The starting design was a helical minibinder of 82 residues, modelled with its second and third helices lying against a helical face of hemerythrin from Pseudomonas.

Target sequence: MTAFNPWQEQGLHGRAVIEAQRCWLGQLAEALSARLQQDCSQPAIGECLERLMSGLLQSLVSEEEAYLELGQPADAAHVDAHNQLCMDVLELIKRHERGEPVGLQLLQLLQGWLERHCAQSDRLALH

Starting design: SLEELLEKIENKYEDEQLKKILKTLARLANIAKGHPIDETDIRIMAKAAVKVYKERKGPDAEFSEEQAAEPFKEVLVEVINQ

Folding the sequences together gives this model.
């Protein structure tokens, strides 16, 4: 059974949640990129956009909960980057609904996220 | 206003997970560079909120896109009338 909130079921708290959730977002971005490279149809793009949007929202909620538990403020630069990514995805969804072929833009967005956040952002929480 | 939207969400729902999800969306909408969100933006965000809520509560949780969108639409209407 897929866990409803996988880091809670693993007993993770505080910084461990932040790290796990960012890793999970990286895994999501990798899976969506691979999917799009195999299937760039409009339905496949739409499904990927929906998965990405809901994944980003889940991430924002989980990070807010974790920072409150730690009693420390979130990193403003990281929060800004997450919010900007959400807004970029929202714009791509709107363009896709208008019939625009946004598959390349989505792949570029996912690749940029992986380069910036899987290697760098996960390590910021350790210091 | 953001404060007005947060208050409507807090008063409308008792489920803490639901309120967290909707308040996070409200803050996100408020950060969107100050440009007005439209009904399309609300619908897309409401869809995401329902999906996240069901992931947190279980697939049988009852919550619709229309229910998620309602407080945002009420605030949007008030802004237009001012």
């Amino acid at each position: 059974m897929t866990a409803f909130n996988p880091w809670q079921e693993q007993g993770l708290h505080g910084r461990a949640v932040i790290e796990a959730q960012r890793c999970w977002l990286g895994q999501l971005a990798e899976a969506l990129s691979a999917r799009l490279q195999q299937d760039c149809s409009q339905p496949a793009i739409g499904e990927c956009l929906e998965r990405l949007m809901s994944g980003l929202l889940q991430s924002l909620v989980s990070e807010e909960e974790a920072y409150l538990e730690l009693g420390q403020p979130a990193d403003a630069a990281h929060v800004d980057a997450h919010n900007q990514l959400c807004m970029d995805v929202l714009e791509l969804i709107k363009r896709h609904e208008r019939g625009e072929p946004v598959g390349l833009q989505l792949l570029q967005l996912l690749q940029g996220w992986l380069e910036r956040h899987c290697a760098q952002s996960d390590r910021l929480a350790l210091h | 206003s953001l404060e007005e939207l947060l208050e409507k969400i807090e008063n409308k729902y008792e489920d803490e997970q639901l309120k967290k999800i909707l308040k996070t969306l409200a803050r996100l909408a408020n950060i969107a560079k100050g440009h007005p969100i439209d009904e399309t933006d609300i619908r897309i965000m409401a869809k995401a909120a329902v999906k996240v809520y069901k992931e947190r509560k279980g697939p049988d949780a009852e919550f619709s896109e229309e229910q998620a969108a309602e407080p945002f639409k009420e605030v949007l209407v008030e802004v237009i009338n001012q």

At the centre of the interface, binder Leu25, Leu28, Ile44 and Val52 covered a largely nonpolar surface that included target Leu57, Cys86, Leu90 and Ile93. Salt bridges surrounded it, reaching target Glu50, Glu64, Glu65, Lys94 and Glu97. Each round applied one or two substitutions to the incumbent, the best design at that point. All structures and binding outcomes described here were computed, and none was measured.

## Round 1: I31L

I31L altered a helix 2 residue that rested against target Asn83. Predicted affinity showed no real departure from the incumbent, which was retained. Leucine met the same asparagine, suggesting that the branching of this side chain mattered little.

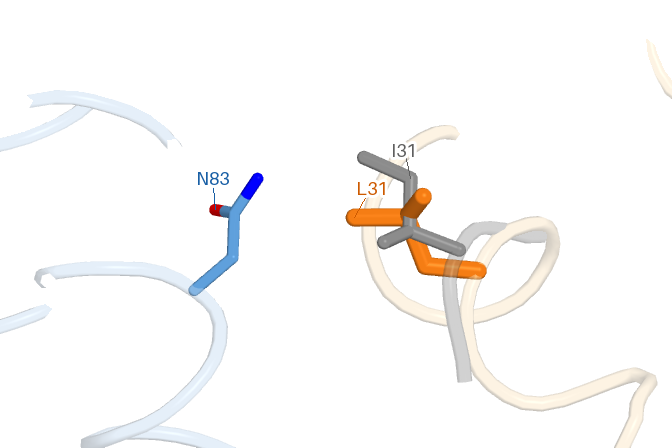
I31L beside target Asn83, with the old side chain in gray, the new in orange and the target residue in blue. Here and below, any dashes link polar atoms that lie close in one sampled model; the text follows the consensus of the predictions, so the two can differ.

## Round 2: E55M/R56I

E55M/R56I replaced two charged residues on helix 3. Glu55 had touched target Phe4, while Arg56 had contacted target Val61, hydrogen-bonded to Gln58 and Ser62, and paired with Glu65. With both substitutions, predicted binding went down sharply. The variant could not be placed reliably on the target, so blaming the loss of the arginine's polar network remained an inference.

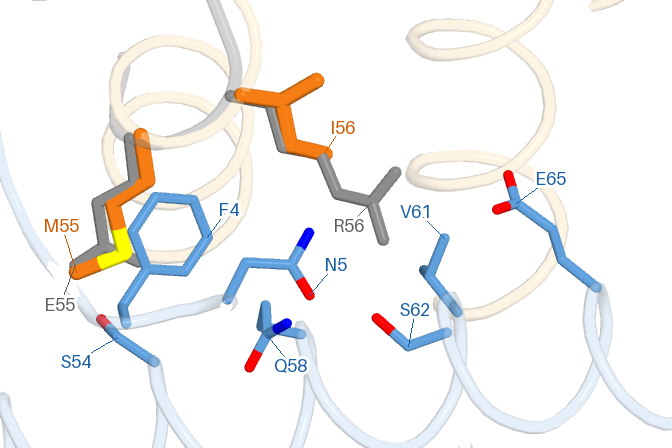
E55M/R56I with target Phe4, Gln58, Val61, Ser62 and Glu65.

## Round 3: D41A

D41A trimmed a helix 3 aspartate that lay against target Leu90 and formed a salt bridge with Lys94. The variant was predicted to bind about as well as the incumbent and was not adopted. Alanine kept only the Leu90 contact, and binder Ala32 reached target Met87. The bridge appeared dispensable, perhaps because binder Asp38 also paired with that lysine.

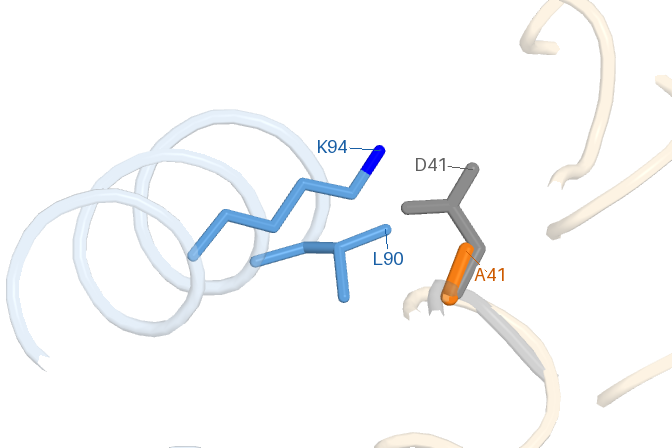
D41A with target Leu90 and Lys94.

## Round 4: E55N

E55N put a shorter, neutral side chain at the helix 3 position touching target Phe4. The result was a large improvement in predicted binding, and the variant became the incumbent. Asn55 only grazed target Thr2, while binder Ala48 met target Ser54 and contacts elsewhere lapsed. These shifts did not explain the gain, although removing a negative charge facing an acid-rich surface may have helped.

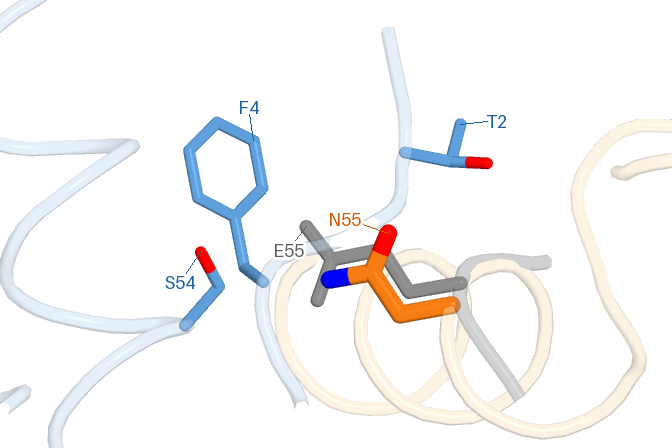
E55N with target Thr2, Phe4 and Ser54.

## Round 5: D41W/K47R

D41W/K47R changed the helix 3 residues paired with target Lys94 and Glu50, respectively. The variant registered a loss of predicted affinity. Arg47 preserved its salt bridge, whereas Trp41 touched only target Leu90. Since alanine had been tolerated at position 41, the bulk of tryptophan was a plausible cause, though this round could not separate the substitutions.

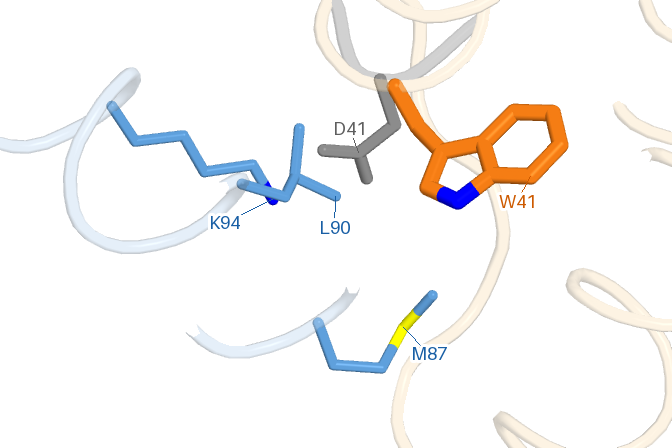
D41W with target Met87, Leu90 and Lys94.

## Round 6: K51R

K51R replaced a helix 3 lysine that only brushed target Glu50 and Ser54 in the incumbent. Computed affinity showed a steep decline. The new arginine formed a salt bridge with Glu50 and leaned on Ser54, but also came close to the target's own Arg51. Repulsion between the positive groups probably outweighed the added bridge.

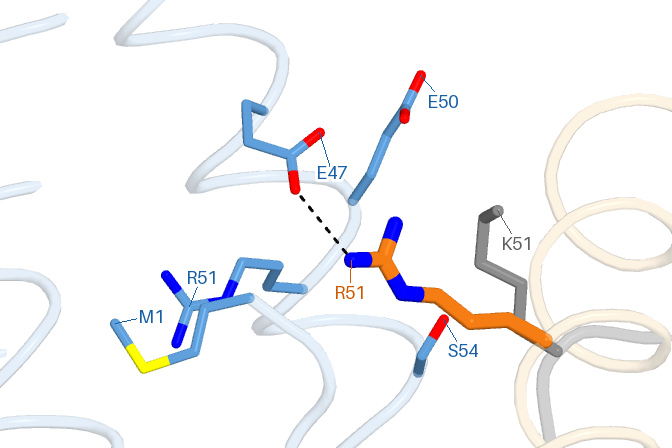
Binder K51R with target Glu47, Glu50, Arg51 and Ser54.

## Round 7: I44V/V52A

I44V/V52A shortened two nonpolar residues of helix 3, Ile44 over target Leu90 and Ile93, and Val52 over target Ser54, Leu57 and Gln58. Modelled binding fell a long way. Val44 kept both partners, but Ala52 reached only Leu57, and binder Thr24 lost its hydrogen bond to target Glu64. Looser packing was the likely cost, with the share of each substitution unknown.

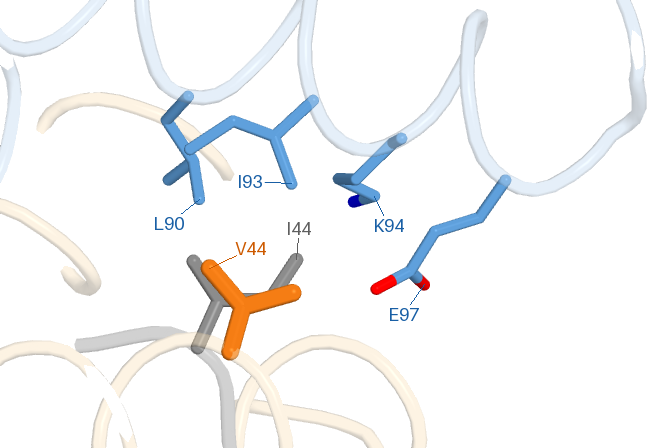
I44V with target Leu90, Ile93, Lys94 and Glu97.

## Round 8: I37W/K47E

I37W/K47E enlarged a loop residue that had no stable contact and reversed the charge of the helix 3 lysine paired with target Glu50. Against the incumbent, this variant was predicted to be the stronger binder, and both substitutions were carried forward.

Trp37 settled on target Met87, while Glu47 had no lasting partner. Binder Met45 gained contact with target Met53, and binder Lys51 with Glu50. An indole covering methionine offered a reasonable explanation, and Lys51 may have compensated for the lost bridge, but neither substitution was tested alone.

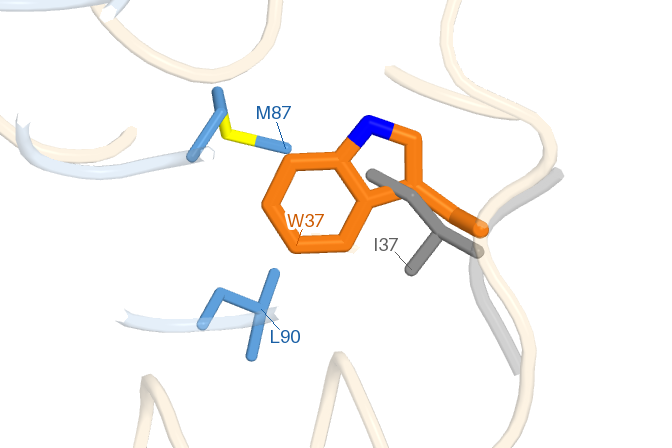
I37W with target Met87 and Leu90.

## Round 9: T24K/L28Y

T24K/L28Y enlarged two helix 2 residues. Thr24 had touched target Leu60 and Val61 and hydrogen-bonded to Glu64, while Leu28 had rested on target Cys86. Together they brought a large loss of predicted binding. Lys24 formed a salt bridge with Glu64 and Tyr28 spread across target Asn83, Cys86 and Met87, but binder Ile31 left Asn83. The larger side chains may have crowded the helix despite their added contacts.

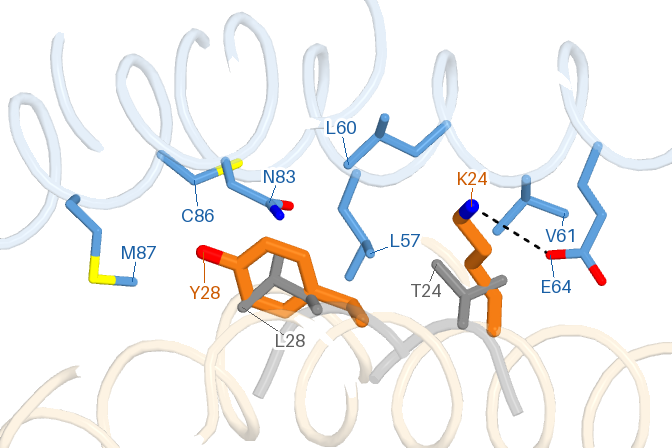
T24K/L28Y with target Leu60, Val61, Glu64, Asn83, Cys86 and Met87.

## Round 10: T24Y

T24Y replaced only the threonine hydrogen-bonded to target Glu64. Predicted affinity came out lower. Tyrosine bonded to target Asn83 instead and reached Leu57, while binder Leu25 and Leu28 lost target Leu57 and Cys86, respectively. The ring seemed to make its contacts at the expense of its neighbours.

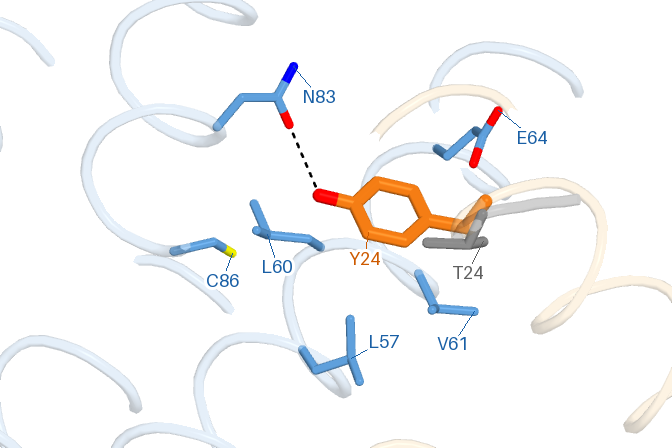
T24Y with target Leu57, Leu60, Val61, Glu64, Asn83 and Cys86.

## Round 11: L25V/A32L

On helix 2, L25V/A32L shrank the residue touching target Leu57 and enlarged one touching target Met87. Computed affinity declined from that of the incumbent. Both new side chains kept those partners, but binder Leu28 shifted from target Cys86 to Leu60, and binder Ile31 lost target Asn83. Either size change could have disturbed the seating of the helix.

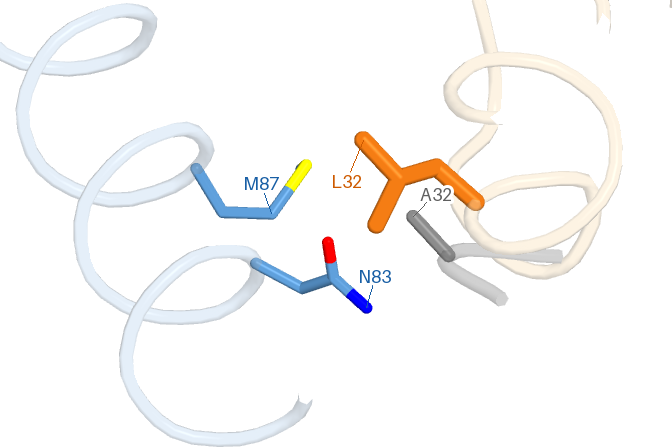
A32L with target Asn83 and Met87.

## Round 12: A48M/R56I

A48M/R56I altered helix 3, where Ala48 met target Met53, and Arg56 touched target Val61 and paired with Glu65. Predicted binding dropped steeply. Met48 added a contact with target Glu50, while Ile56 exchanged the arginine's partners for target Phe4. Both variants containing R56I had now fared very poorly, implicating the lost salt bridge, although crowding by methionine could also have contributed.

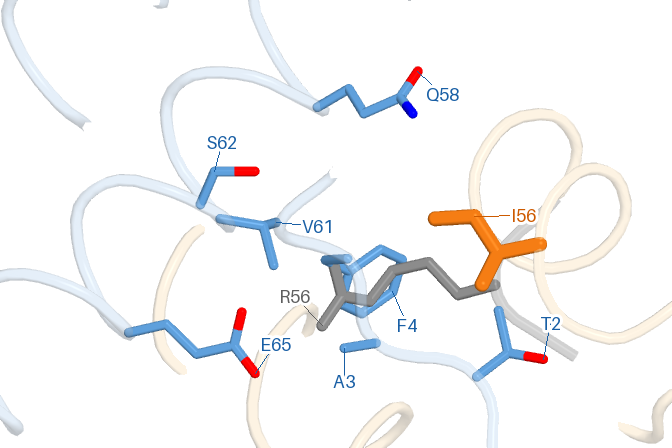
R56I with target Phe4, Gln58, Val61, Ser62 and Glu65.

## Round 13: D41W

D41W, now alone, replaced the aspartate that contacted target Leu90 and Lys94. The variant was expected to be a much weaker binder than the incumbent. Trp41 retained only Leu90, binder Trp37 lost target Met87, and binder Arg56 lost target Val61. Alanine had given up the same salt bridge without penalty in the starting design, so bulk was the likelier problem, possibly through displacement of the nearby loop.

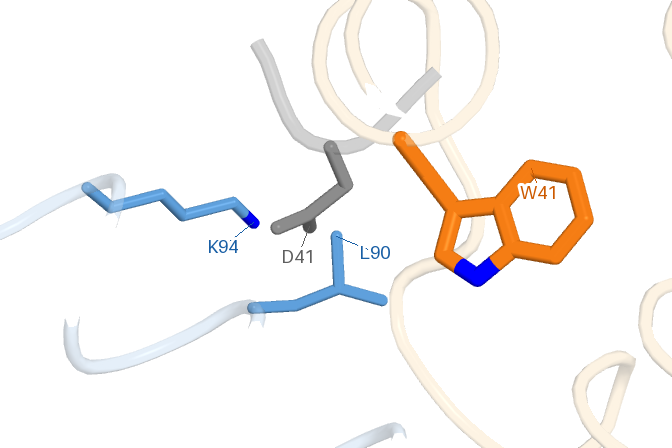
D41W with target Leu90 and Lys94.

## Round 14: K20R/M45L

K20R/M45L changed the helix 2 lysine paired with target Glu65 and the helix 3 methionine on target Met53. The result was essentially no change in predicted binding, and the incumbent stood. Arg20 touched Glu65 without a salt bridge, while Leu45 spanned target Met53 and Leu90. Both conservative exchanges may have been harmless, or their effects may have cancelled.

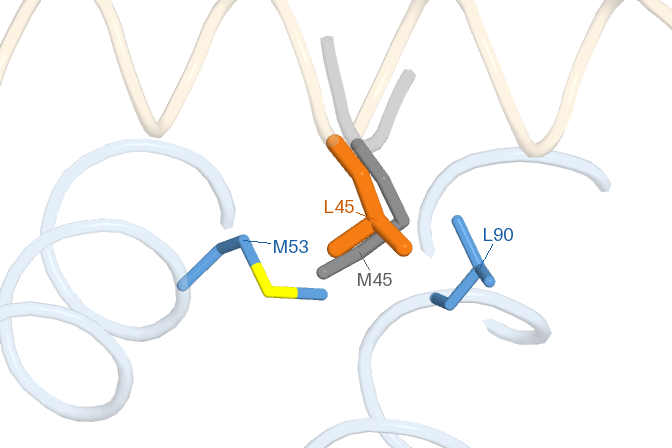
M45L with target Met53 and Leu90.

## Round 15: I31F/E78D

I31F/E78D altered the helix 2 residue on target Asn83 and a helix 4 glutamate with no consistent contact. Predicted affinity was roughly at parity, so neither was kept. Phe31 extended to target Asp80 and Gln84 as well, and Asp78 remained unengaged. Such polar neighbours probably offered an aromatic ring little reward.

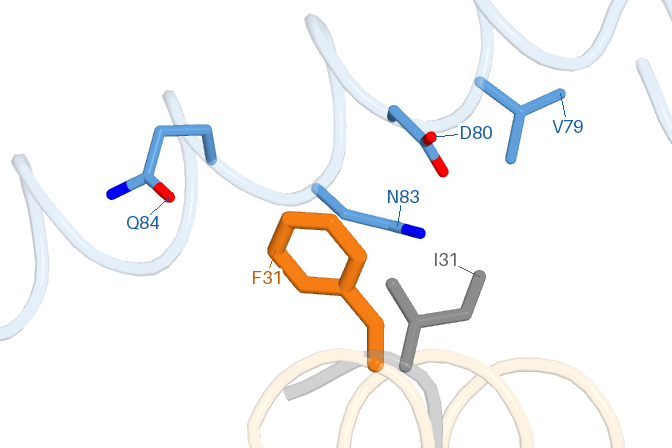
I31F with target Val79, Asp80, Asn83 and Gln84.

## Round 16: A48G/V52E

On helix 3, A48G/V52E removed the methyl group touching target Met53 and introduced a charge where valine had covered target Ser54, Leu57 and Gln58. Modelled affinity showed a decline. Gly48 scarcely reached Leu57, Glu52 kept only Gln58, and binder Leu25 also lost Leu57. Poorer coverage of this nonpolar patch was a likely cause, and glycine may also have weakened the helix.

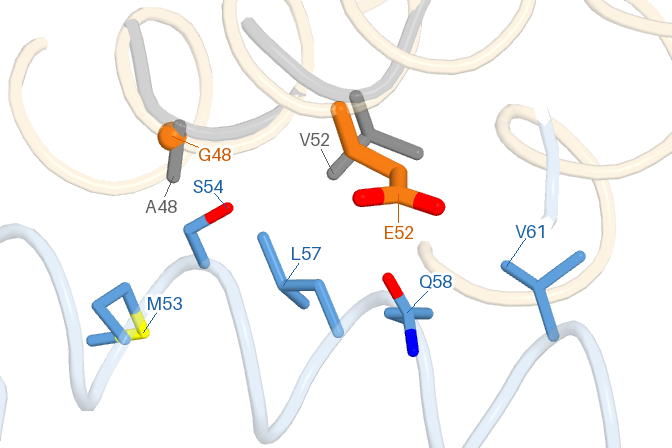
A48G/V52E with target Met53, Ser54, Leu57, Gln58 and Val61.

## Round 17: T24Q

T24Q lengthened the helix 2 residue lying against target Leu60, Val61 and Glu64. Predicted binding stayed about level, and threonine was retained. Glutamine preserved these contacts, including the hydrogen bond to Glu64. Unlike tyrosine, a flexible amide could apparently fill the same role.

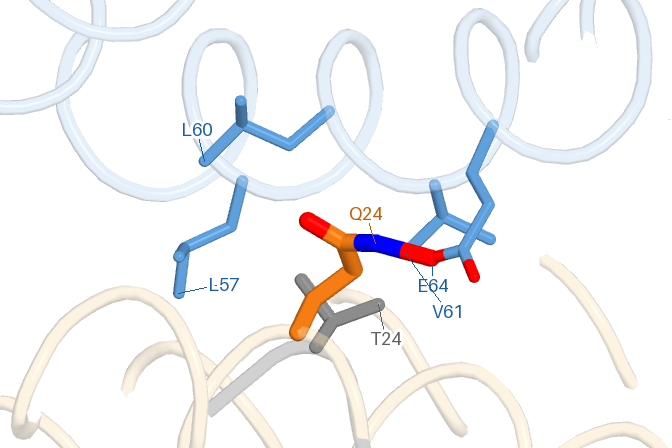
T24Q with target Leu57, Leu60, Val61 and Glu64.

## Round 18: A48S

A48S added a hydroxyl to the helix 3 alanine on target Met53. The variant was predicted to be about as good a binder as the incumbent and did not replace it. Serine lightly touched target Met53, Ser54 and Leu57, and binder Met45 took over from Leu25 against that leucine. Its small size probably made serine acceptable.

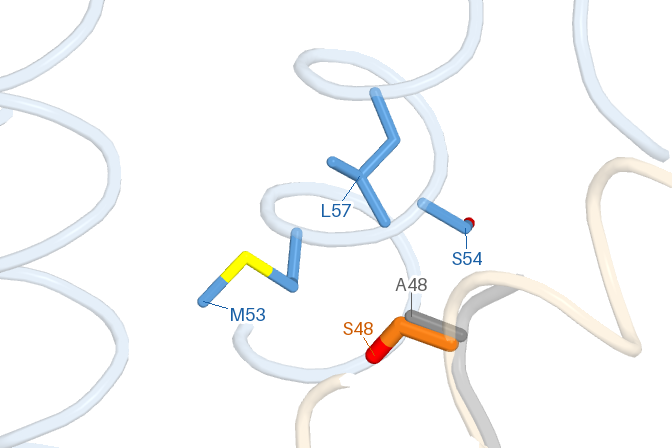
A48S with target Met53, Ser54 and Leu57.

## The final design and the target's preferences

The best design was the round 8 variant, which carried I37W/K47E/E55N and was predicted to bind far better than the start, with a confidently modelled interface.

Final design: SLEELLEKIENKYEDEQLKKILKTLARLANIAKGHPWDETDIRIMAEAAVKVYKNRKGPDAEFSEEQAAEPFKEVLVEVINQ

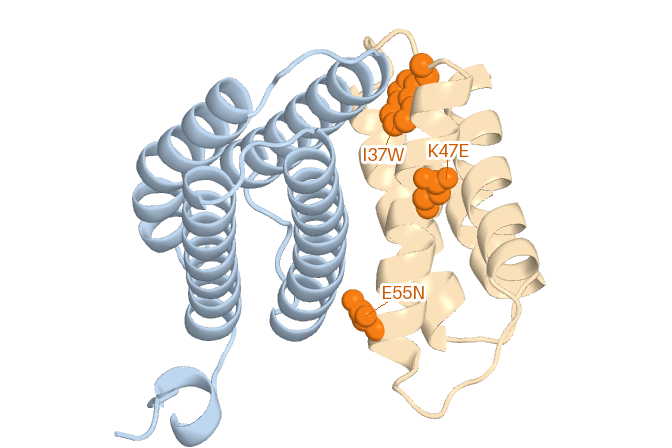
The final complex, with the target in pale blue, the binder in pale orange and the side chains from I37W/K47E/E55N as orange spheres.

The predictions favored a closely fitted nonpolar centre, with binder Leu25 and Val52 on target Leu57, Leu28 on target Cys86, Ile44 on target Leu90 and Ile93, and Met45 on target Met53. Binder position 48 suited alanine or serine, and position 24 suited threonine or glutamine donating a hydrogen bond to target Glu64. At the margins they favored asparagine over glutamate at position 55 and, in combination with Glu47, a loop tryptophan over target Met87. The best design also kept complementary charges, with binder Lys20 and Arg56 facing target Glu65, and binder Arg27, Asp38, Arg43 and Lys51 facing target Glu64, Lys94, Glu97 and Glu50, respectively.

The predictions disfavored tyrosine at binder position 24, tryptophan at 41 and arginine at 51, beside the target's own arginine. Replacing binder Val52 or Arg56 also appeared costly, although that evidence came only from paired substitutions. Added contacts alone were a poor guide, and the modelled interface generally favored side chains that suited both the available space and the neighbouring charges.